# Antibody replacements at the surface of a Chlorobium thioesterase

The target is a thioesterase from Chlorobium, possibly a single domain of it. The binder, an antibody Fv with VH and VL chains, sits on a patch of strands and neighbouring loops.

Target sequence: MSTEGTRFAISMEVRPEDIDLMGHVNNIVYLRWVQEAAVAHWNTLAPSEERETIVWVVRRHEIDYKRPAFSGDPLKAETWIGNATRFAFDRHTAIINVSSSRILALSRTVWCPIDRKTGRPADVSPAVRDLFSIPA

Starting Fv: VH: EVQLVQSGAEVKKPGSSVKVSCKASGYTFTDYYMNWVRQAPGQGLEWMGEIYPGVGIIFYAQKFQGRVTITADKSTSTAYMELSSLRSEDTAVYYCARETFDYSGYDAMDYWGQGTTVTVSS VL: DIQMTQSPSSLSASVGDRVTITCRISENIYSYLAWYQQKPGKAPKLLIYAADKLEDGVPSRFSGSGSGTDFTLTISSLQPEDFATYYCQHSYKVPLTFGQGTKLEIK

Predicted complex (target, then binder):
Amino acid sequence: MSTEGTRFAISMEVRPEDIDLMGHVNNIVYLRWVQEAAVAHWNTLAPSEERETIVWVVRRHEIDYKRPAFSGDPLKAETWIGNATRFAFDRHTAIINVSSSRILALSRTVWCPIDRKTGRPADVSPAVRDLFSIPA
Amino acid sequence: EVQLVQSGAEVKKPGSSVKVSCKASGYTFTDYYMNWVRQAPGQGLEWMGEIYPGVGIIFYAQKFQGRVTITADKSTSTAYMELSSLRSEDTAVYYCARETFDYSGYDAMDYWGQGTTVTVSS
Amino acid sequence: DIQMTQSPSSLSASVGDRVTITCRISENIYSYLAWYQQKPGKAPKLLIYAADKLEDGVPSRFSGSGSGTDFTLTISSLQPEDFATYYCQHSYKVPLTFGQGTKLEIK
């Protein structure tokens, strides 16, 4: 059993354009929120040097839709790094309705660090891994 | 087959603590809420709290806040409920119950443990 | 906290009767409502989920209806094994709550 990384959270609002004709949030919007949480986490904690040299690409999204979201719902995304190898990082995200405290979606996203200049896999330093509380 | 098997009956003195276990089998433990519900003799069902083991999200009913601790061990697929500072009114049968949830709104406690009788007497 | 009021608190009925139990909720819970049966000395058993969906293995004489704040459990033709206490429960938001129960006794 691996130790989970420190959790990071962002708040989101459901916008009118996120609602499909059936009256609830389009499933693709949940993936947008998952990506926004990952980007915010990286940009908040990563040093400027790493932000300038590393580009993160998604290899895989896995998402389970648990409950619909509706216009006006107060939402948050909680995100953290789970298992990680040299070049593959499992990121977990929970989309949560703040008013009901119920989970709306759960995701696992495999992120791969790429050197912006060379286009090859990049190392994430031990110091940066520590900032994200990435388990050994 | 889904099974929830709880630890055996307990007799406790006031002021002590009790920890009830609930071992799950036959399903993916981390994909479902686990709830704790108690029932005093001759009384109705009372929700105590829940954990979602896959994410580690825990909620407690206000009445038990500060006295109840709900945990889960993913490696053994076992949930635990510990109630401290026991009083005679905590005498009850304590149940664990799996709760489903999915996009279609099927949030229900579909499988229950057999119950654990906790008796608090001086 | 969402208040859930069942009516009646108890009732007596004969085998073959149609029985109706209601659950009134203090706020809109859409269809996040379940019904449970509990026999003496036993754990509760799920009957109805999502307000009106019958759980696998539950006899078709049981049915649920309603949405929002008013829900009904119906037993179309009461059988001897239906002597039990019945509970409604919402899963709309934390904290989860149960109705106070309806004890069904055979006349």

The site includes the target's Arg7, Trp80, the stretch from Tyr65 to Pro68, the stretch from Ser99 to Ile103, and Leu106. Antibody residues always carry VH or VL, and numbering is sequential along each chain. All structures, and all verdicts on whether binding rises, falls or holds, are computed rather than measured. Each mutant is built from, and compared with, the best design so far, called the baseline.

## VH Gly56→Asn and VH Tyr103→Leu

How do these replacements affect complex formation? It is predicted to be favoured, and both enter the baseline.

In CDR-H2, VH Gly56 only brushes the target's Arg7, and Asn brushes Met1 as well. In CDR-H3, VH Tyr103 lies against Tyr65, Arg67 and Pro68 and forms a backbone-to-backbone hydrogen bond with Lys66, whereas Leu merely grazes Tyr65. The contacts do not explain the gain, and neither replacement can be credited alone.

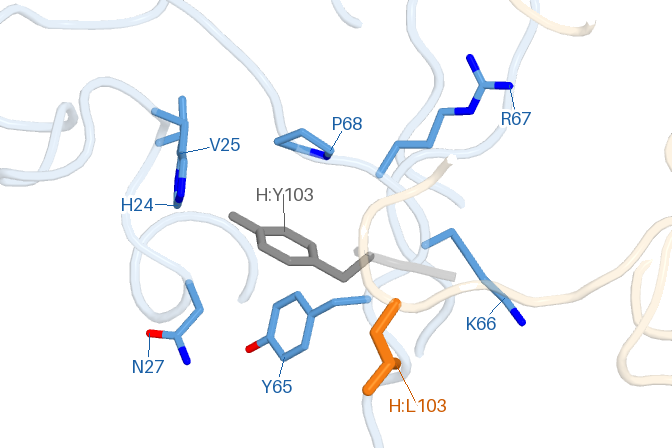
VH Tyr103→Leu near the target's Tyr65 to Pro68, with the old side chain gray, the new one orange and target residues blue. Dashes in these pictures mark polar contacts in a single prediction; the text counts only contacts that most of the models share.

## VH Ile57→Ser and VH Phe59→Trp

Which binds more strongly, this mutant or the baseline? The baseline, by a wide predicted margin.

These CDR-H2 residues, VH Ile57 and VH Phe59, rest against the target's Ile103 and Ser101 respectively. The mutant cannot be placed reliably, so its contacts are unknown. Serine may give up nonpolar cover, or tryptophan may be too bulky.

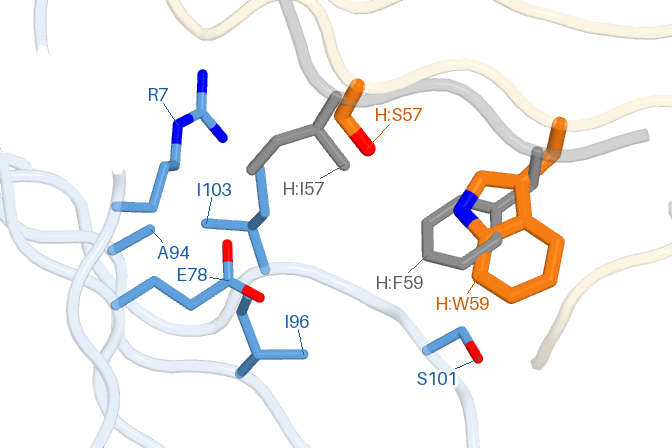
VH Ile57→Ser and VH Phe59→Trp near the target's Ile96, Ser101 and Ile103.

## VH Asp107→Tyr

What would you expect this to do to binding strength? It probably weakens it greatly.

In the baseline, VH Asp107 of CDR-H3 forms salt bridges with the target's Arg67 and Arg102. Tyrosine still leans on Arg67 but has no negative charge, which suggests that these arginines need a charged partner more than added bulk.

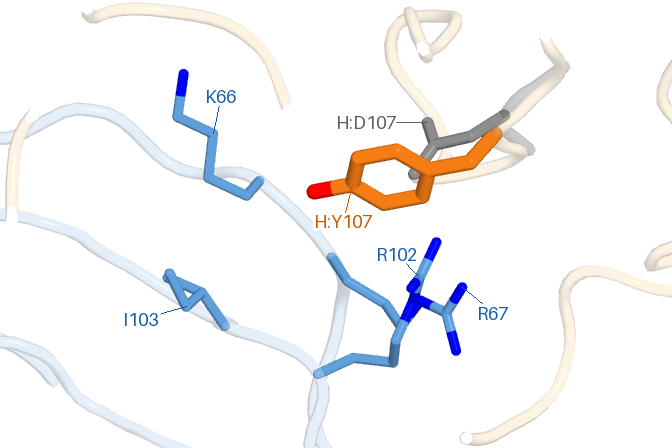
VH Asp107→Tyr beside the target's Arg67 and Arg102.

## VH Val55→Trp, VH Glu99→Tyr and VL Ser91→Glu

What happens to complex formation here? It is predicted to be strongly disfavoured.

VH Val55 nestles against the target's Trp80 and Leu106, with its backbone hydrogen-bonded to Arg7. VH Glu99 forms a salt bridge with Arg102, and the VL Ser91 backbone bonds to Arg67. No dependable arrangement emerges for the mutant. Crowding and a lost charge pair are plausible causes that cannot be separated.

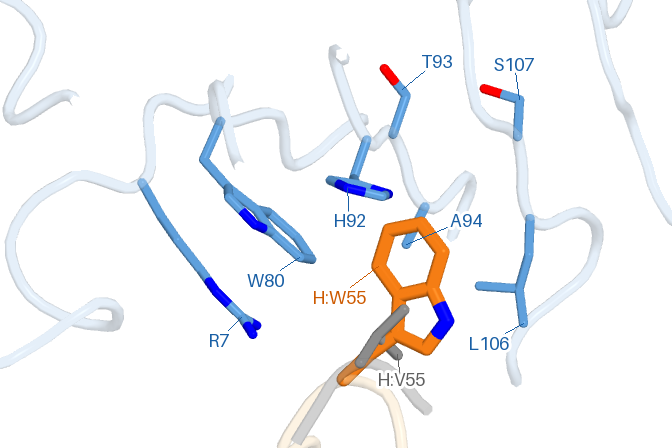
VH Val55→Trp near the target's Arg7, Trp80 and Leu106.

## VL Lys93→Asn

How does this mutant rank against the baseline? The baseline is predicted to bind more strongly.

Lysine and asparagine both lie against the target's Ser100 from this CDR-L3 position. The new side chain is shorter and neutral, but the contacts offer no explanation for the drop.

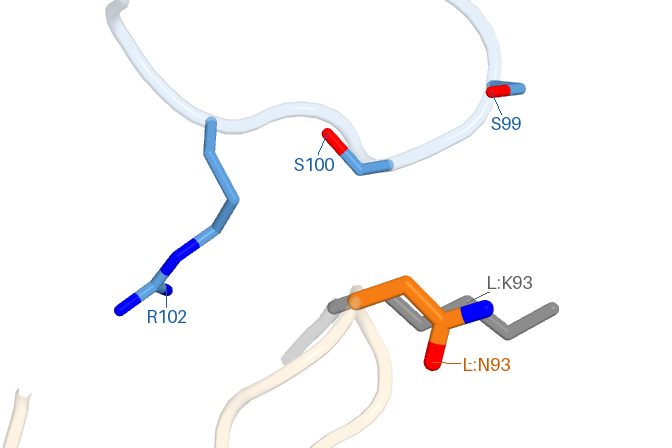
VL Lys93→Asn beside the target's Ser99, Ser100 and Arg102.

## VH Asn56→Pro and VL Ser91→Pro

What should these prolines do to binding? They probably weaken it.

VL Pro91 keeps the backbone hydrogen bond to the target's Arg67 and adds one to Arg102. VH Pro56 still skims Arg7 but no longer Met1. Nearby, VH Ile57 gains contact with Ile96 while VH Val55 loses Leu106. Proline restricts the backbone, so altered loop shape may outweigh the added bond.

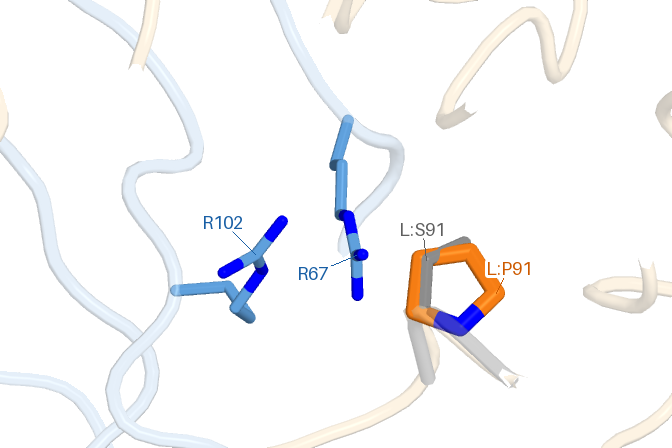
VL Ser91→Pro beside the target's Arg67 and Arg102.

## VH Phe101→His

Is complex formation helped, hindered or unaffected? It is predicted to be helped, and VH His101 joins the baseline.

Both rings lie against the target's Lys66 from CDR-H3, but histidine also hydrogen-bonds to the backbone of Ile103. VH Leu103 now settles against Arg67 too. The likely advantage is a ring that preserves the old contact while offering a polar nitrogen.

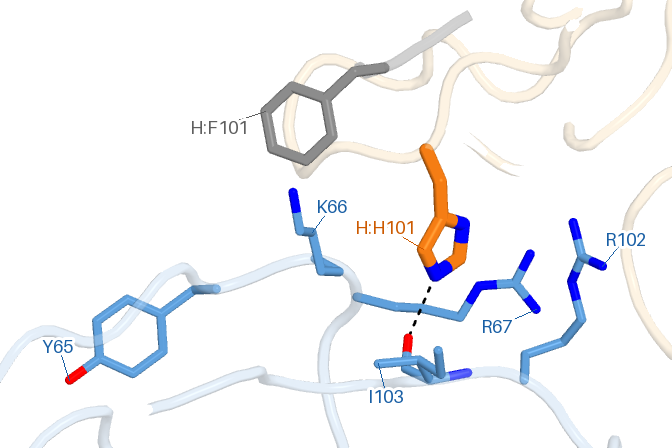
VH Phe101→His among the target's Lys66, Arg67, Arg102 and Ile103.

## VH Asp31→Asn, VH Ser104→Tyr and VL Tyr92→His

Does this mutant or the baseline bind more strongly? The prediction favours the baseline.

VH position 31 only grazes the target's Lys66 with either residue, and VH position 104 makes no lasting target contact. VL His92 retains the backbone hydrogen bond to Arg67. VH Leu103 loses its contact with Arg67, which may contribute, but no single replacement can be blamed.

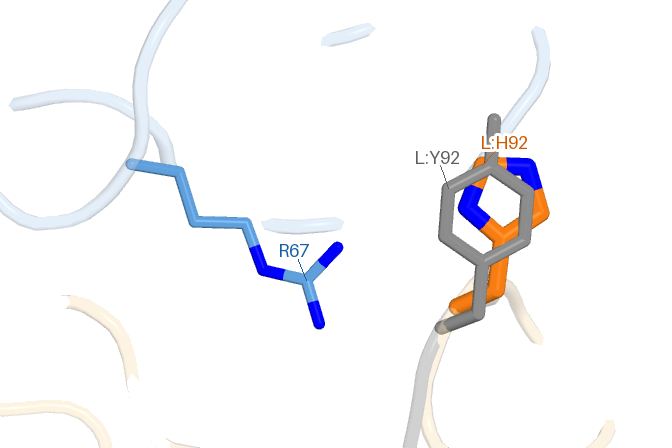
VL Tyr92→His beside the target's Arg67.

## VH Tyr33→Arg and VH Glu50→Asp

What do you expect for binding strength? It probably falls.

VH Tyr33, in CDR-H1, lies against the target's Arg102 and Ile103 and hydrogen-bonds to the Ile103 backbone. Arginine instead brings positive charge close to Arg102. In CDR-H2, VH Glu50 forms a salt bridge with Arg102, which the shorter aspartate hardly reaches.

VH Tyr52 gains contact with Lys66, but VH His101 loses its bond to Ile103 and VH Leu103 leaves Arg67. Repulsion and reduced reach could both matter.

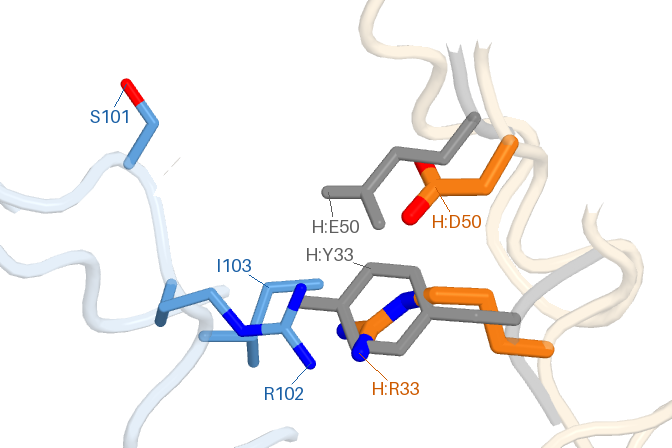
VH Tyr33→Arg and VH Glu50→Asp near the target's Ser101, Arg102 and Ile103.

## VH Asp102→Tyr, VH Asp107→Thr and VL Ser91→Gln

How does complex formation respond? It is predicted to be heavily disfavoured.

In the baseline, VH Asp102 brushes the target's Lys66, VH Asp107 forms a salt bridge with Arg67, and the VL Ser91 backbone bonds to that same arginine. The mutant's position is too uncertain to read contacts from. Removing acids beside a basic patch fits the earlier VH Asp107→Tyr result, though any of these replacements could contribute.

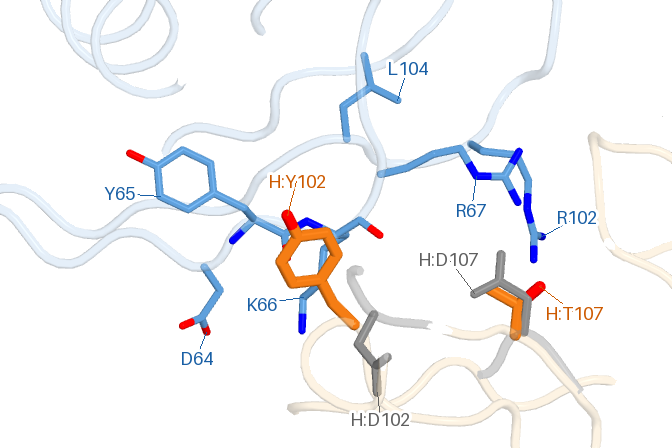
VH Asp102→Tyr and VH Asp107→Thr, laid onto the earlier design's pose, near the target's Lys66, Arg67 and Arg102.

## VH Tyr52→His

Which ranks higher, mutant or baseline? The baseline appears to be the stronger binder.

Histidine keeps this CDR-H2 position against the target's Ile103 and Leu106. However, VH Tyr33 loses contact with Arg102, and VH His101 loses its bond to Ile103. VH Lys74 gains a salt bridge with Glu4, while VH Asp31 approaches the like-charged Asp64. A smaller, more polar ring may suit this nonpolar spot less well and unsettle its neighbours.

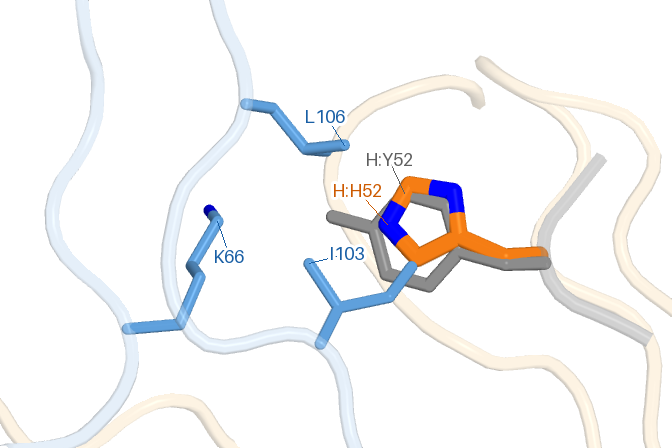
VH Tyr52→His near the target's Lys66, Ile103 and Leu106.

## VH Thr100→Pro, VH Tyr106→Lys and VL Tyr92→His

What, if anything, should this do to binding? It probably strengthens it, and all three replacements are carried forward.

Neither CDR-H3 position touches the target consistently, before or after, and VL His92 keeps the backbone hydrogen bond to Arg67. The contacts leave the gain unexplained, although proline might steady the loop. VL His92 also appears in an earlier mutant predicted to be weaker, so its own effect is unresolved.

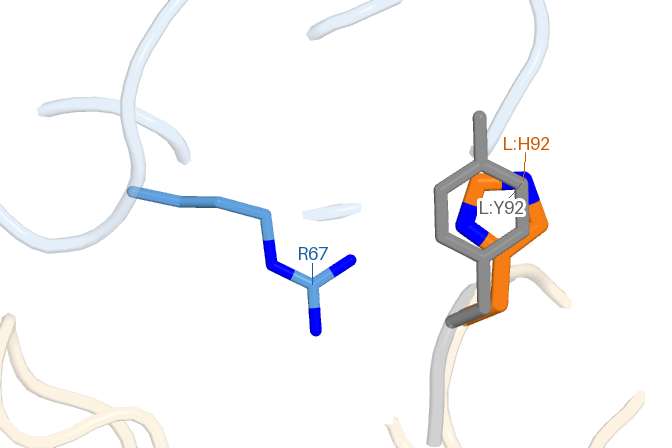
VL Tyr92→His beside the target's Arg67.

## VH Tyr52→Ser

What is the outlook for complex formation? It is predicted to be sharply disfavoured.

In this baseline, VH Tyr52 hydrogen-bonds to the target's Lys66 and covers Ile103 and Leu106. Serine only just reaches Ile103. VH Tyr33 also loses its close fit with Ile103, VH His101 its bond to Ile103, and VL Tyr32 its bond to Arg67. The large ring seems to support contacts beyond its own.

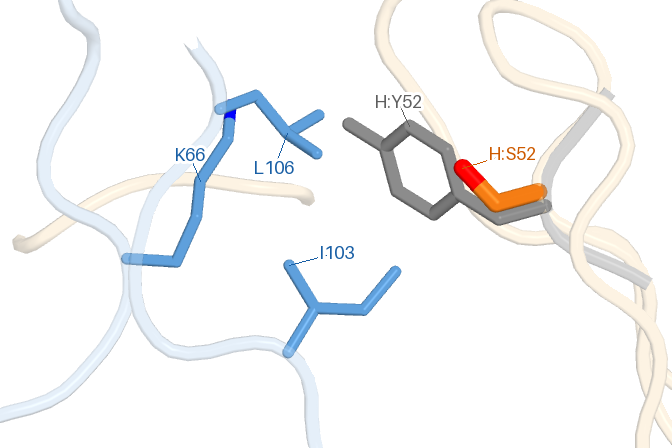
VH Tyr52→Ser near the target's Lys66, Ile103 and Leu106.

## VL Tyr32→Arg

Which is the stronger binder, mutant or baseline? Neither, as they look about equivalent in the prediction.

VL Tyr32, in CDR-L1, rests on the target's Arg67 and hydrogen-bonds to it, while arginine finds no stable contact. VH Tyr33 loosens from Ile103, and VH Tyr52 from Lys66 and Leu106. New hydrogen bonds from VH Tyr33 and VH Glu50 to Ser101, plus VH Ile57 meeting Ile96, may compensate. The baseline keeps its tyrosine.

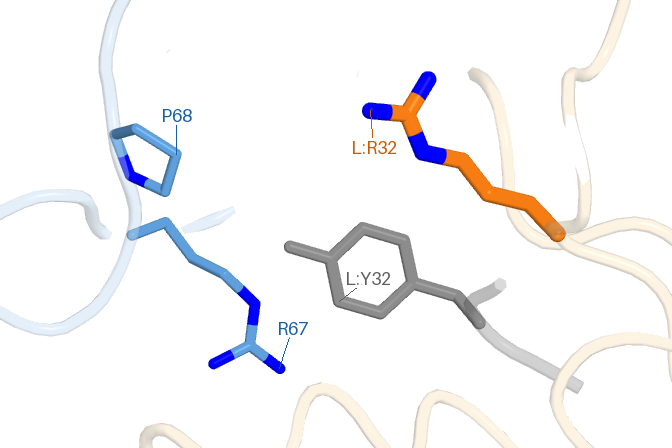
VL Tyr32→Arg near the target's Arg67 and Pro68.

## VH Tyr52→Phe

What would you expect this to do to binding? Probably little or nothing, and the baseline stays.

Phenylalanine gives up the hydrogen bond to the target's Lys66 but still covers Ile103 and Leu106. Taken with the histidine and serine mutants, this suggests that the large nonpolar ring matters more than the hydroxyl.

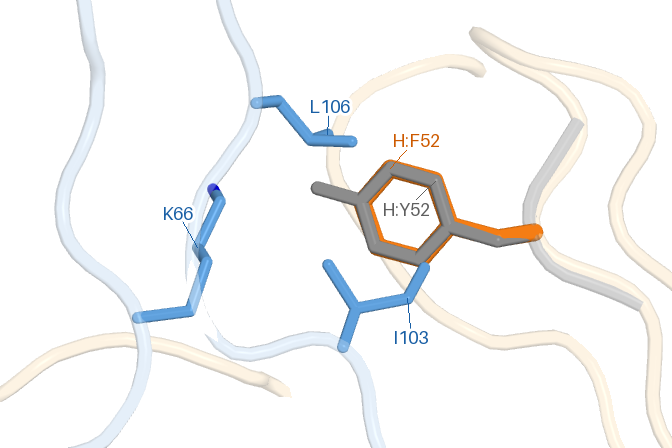
VH Tyr52→Phe near the target's Lys66, Ile103 and Leu106.

## The resulting design

The best design carries VH Gly56→Asn, VH Thr100→Pro, VH Phe101→His, VH Tyr103→Leu, VH Tyr106→Lys and VL Tyr92→His. It is predicted to bind far better than the starting Fv, with a confidently modelled interface.

Final Fv: VH: EVQLVQSGAEVKKPGSSVKVSCKASGYTFTDYYMNWVRQAPGQGLEWMGEIYPGVNIIFYAQKFQGRVTITADKSTSTAYMELSSLRSEDTAVYYCAREPHDLSGKDAMDYWGQGTTVTVSS VL: DIQMTQSPSSLSASVGDRVTITCRISENIYSYLAWYQQKPGKAPKLLIYAADKLEDGVPSRFSGSGSGTDFTLTISSLQPEDFATYYCQHSHKVPLTFGQGTKLEIK

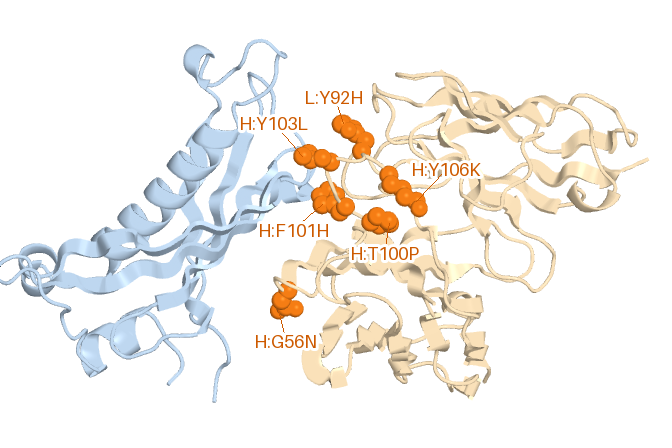
The final complex, with the target pale blue, the binder pale orange and side chains that differ from the start as orange spheres.

## What this target wants from a binder

The predictions favour acidic partners for the target's arginines: VH Asp107 for Arg67, and VH Glu50 and VH Glu99 for Arg102. Only VH Asp107 is tested alone, so the case for the glutamates is less direct.

Over Ile103 and Leu106, they favour tyrosine or phenylalanine at VH 52, with nonpolar VH Val55 and VH Ile57 alongside and VH Phe59 against Ser101. The Ile103 backbone takes hydrogen bonds from VH Tyr33 and VH His101, where histidine is preferred to phenylalanine. VH Leu103 lies along Tyr65 to Arg67.

CDR-L3 contributes backbone hydrogen bonds, from VL 91 and VL 92 to Arg67 and from VL Val94 to Ser100. Lysine is preferred to asparagine at VL 93, while VL 32 tolerates arginine.

The predictions argue against removing the acid at VH 107 or putting a small or polar residue at VH 52. More tentatively, because these changes come in groups, they discourage positive charge beside Arg102, a shorter acid at VH 50, and bulky replacements at VH 55 or VH 59.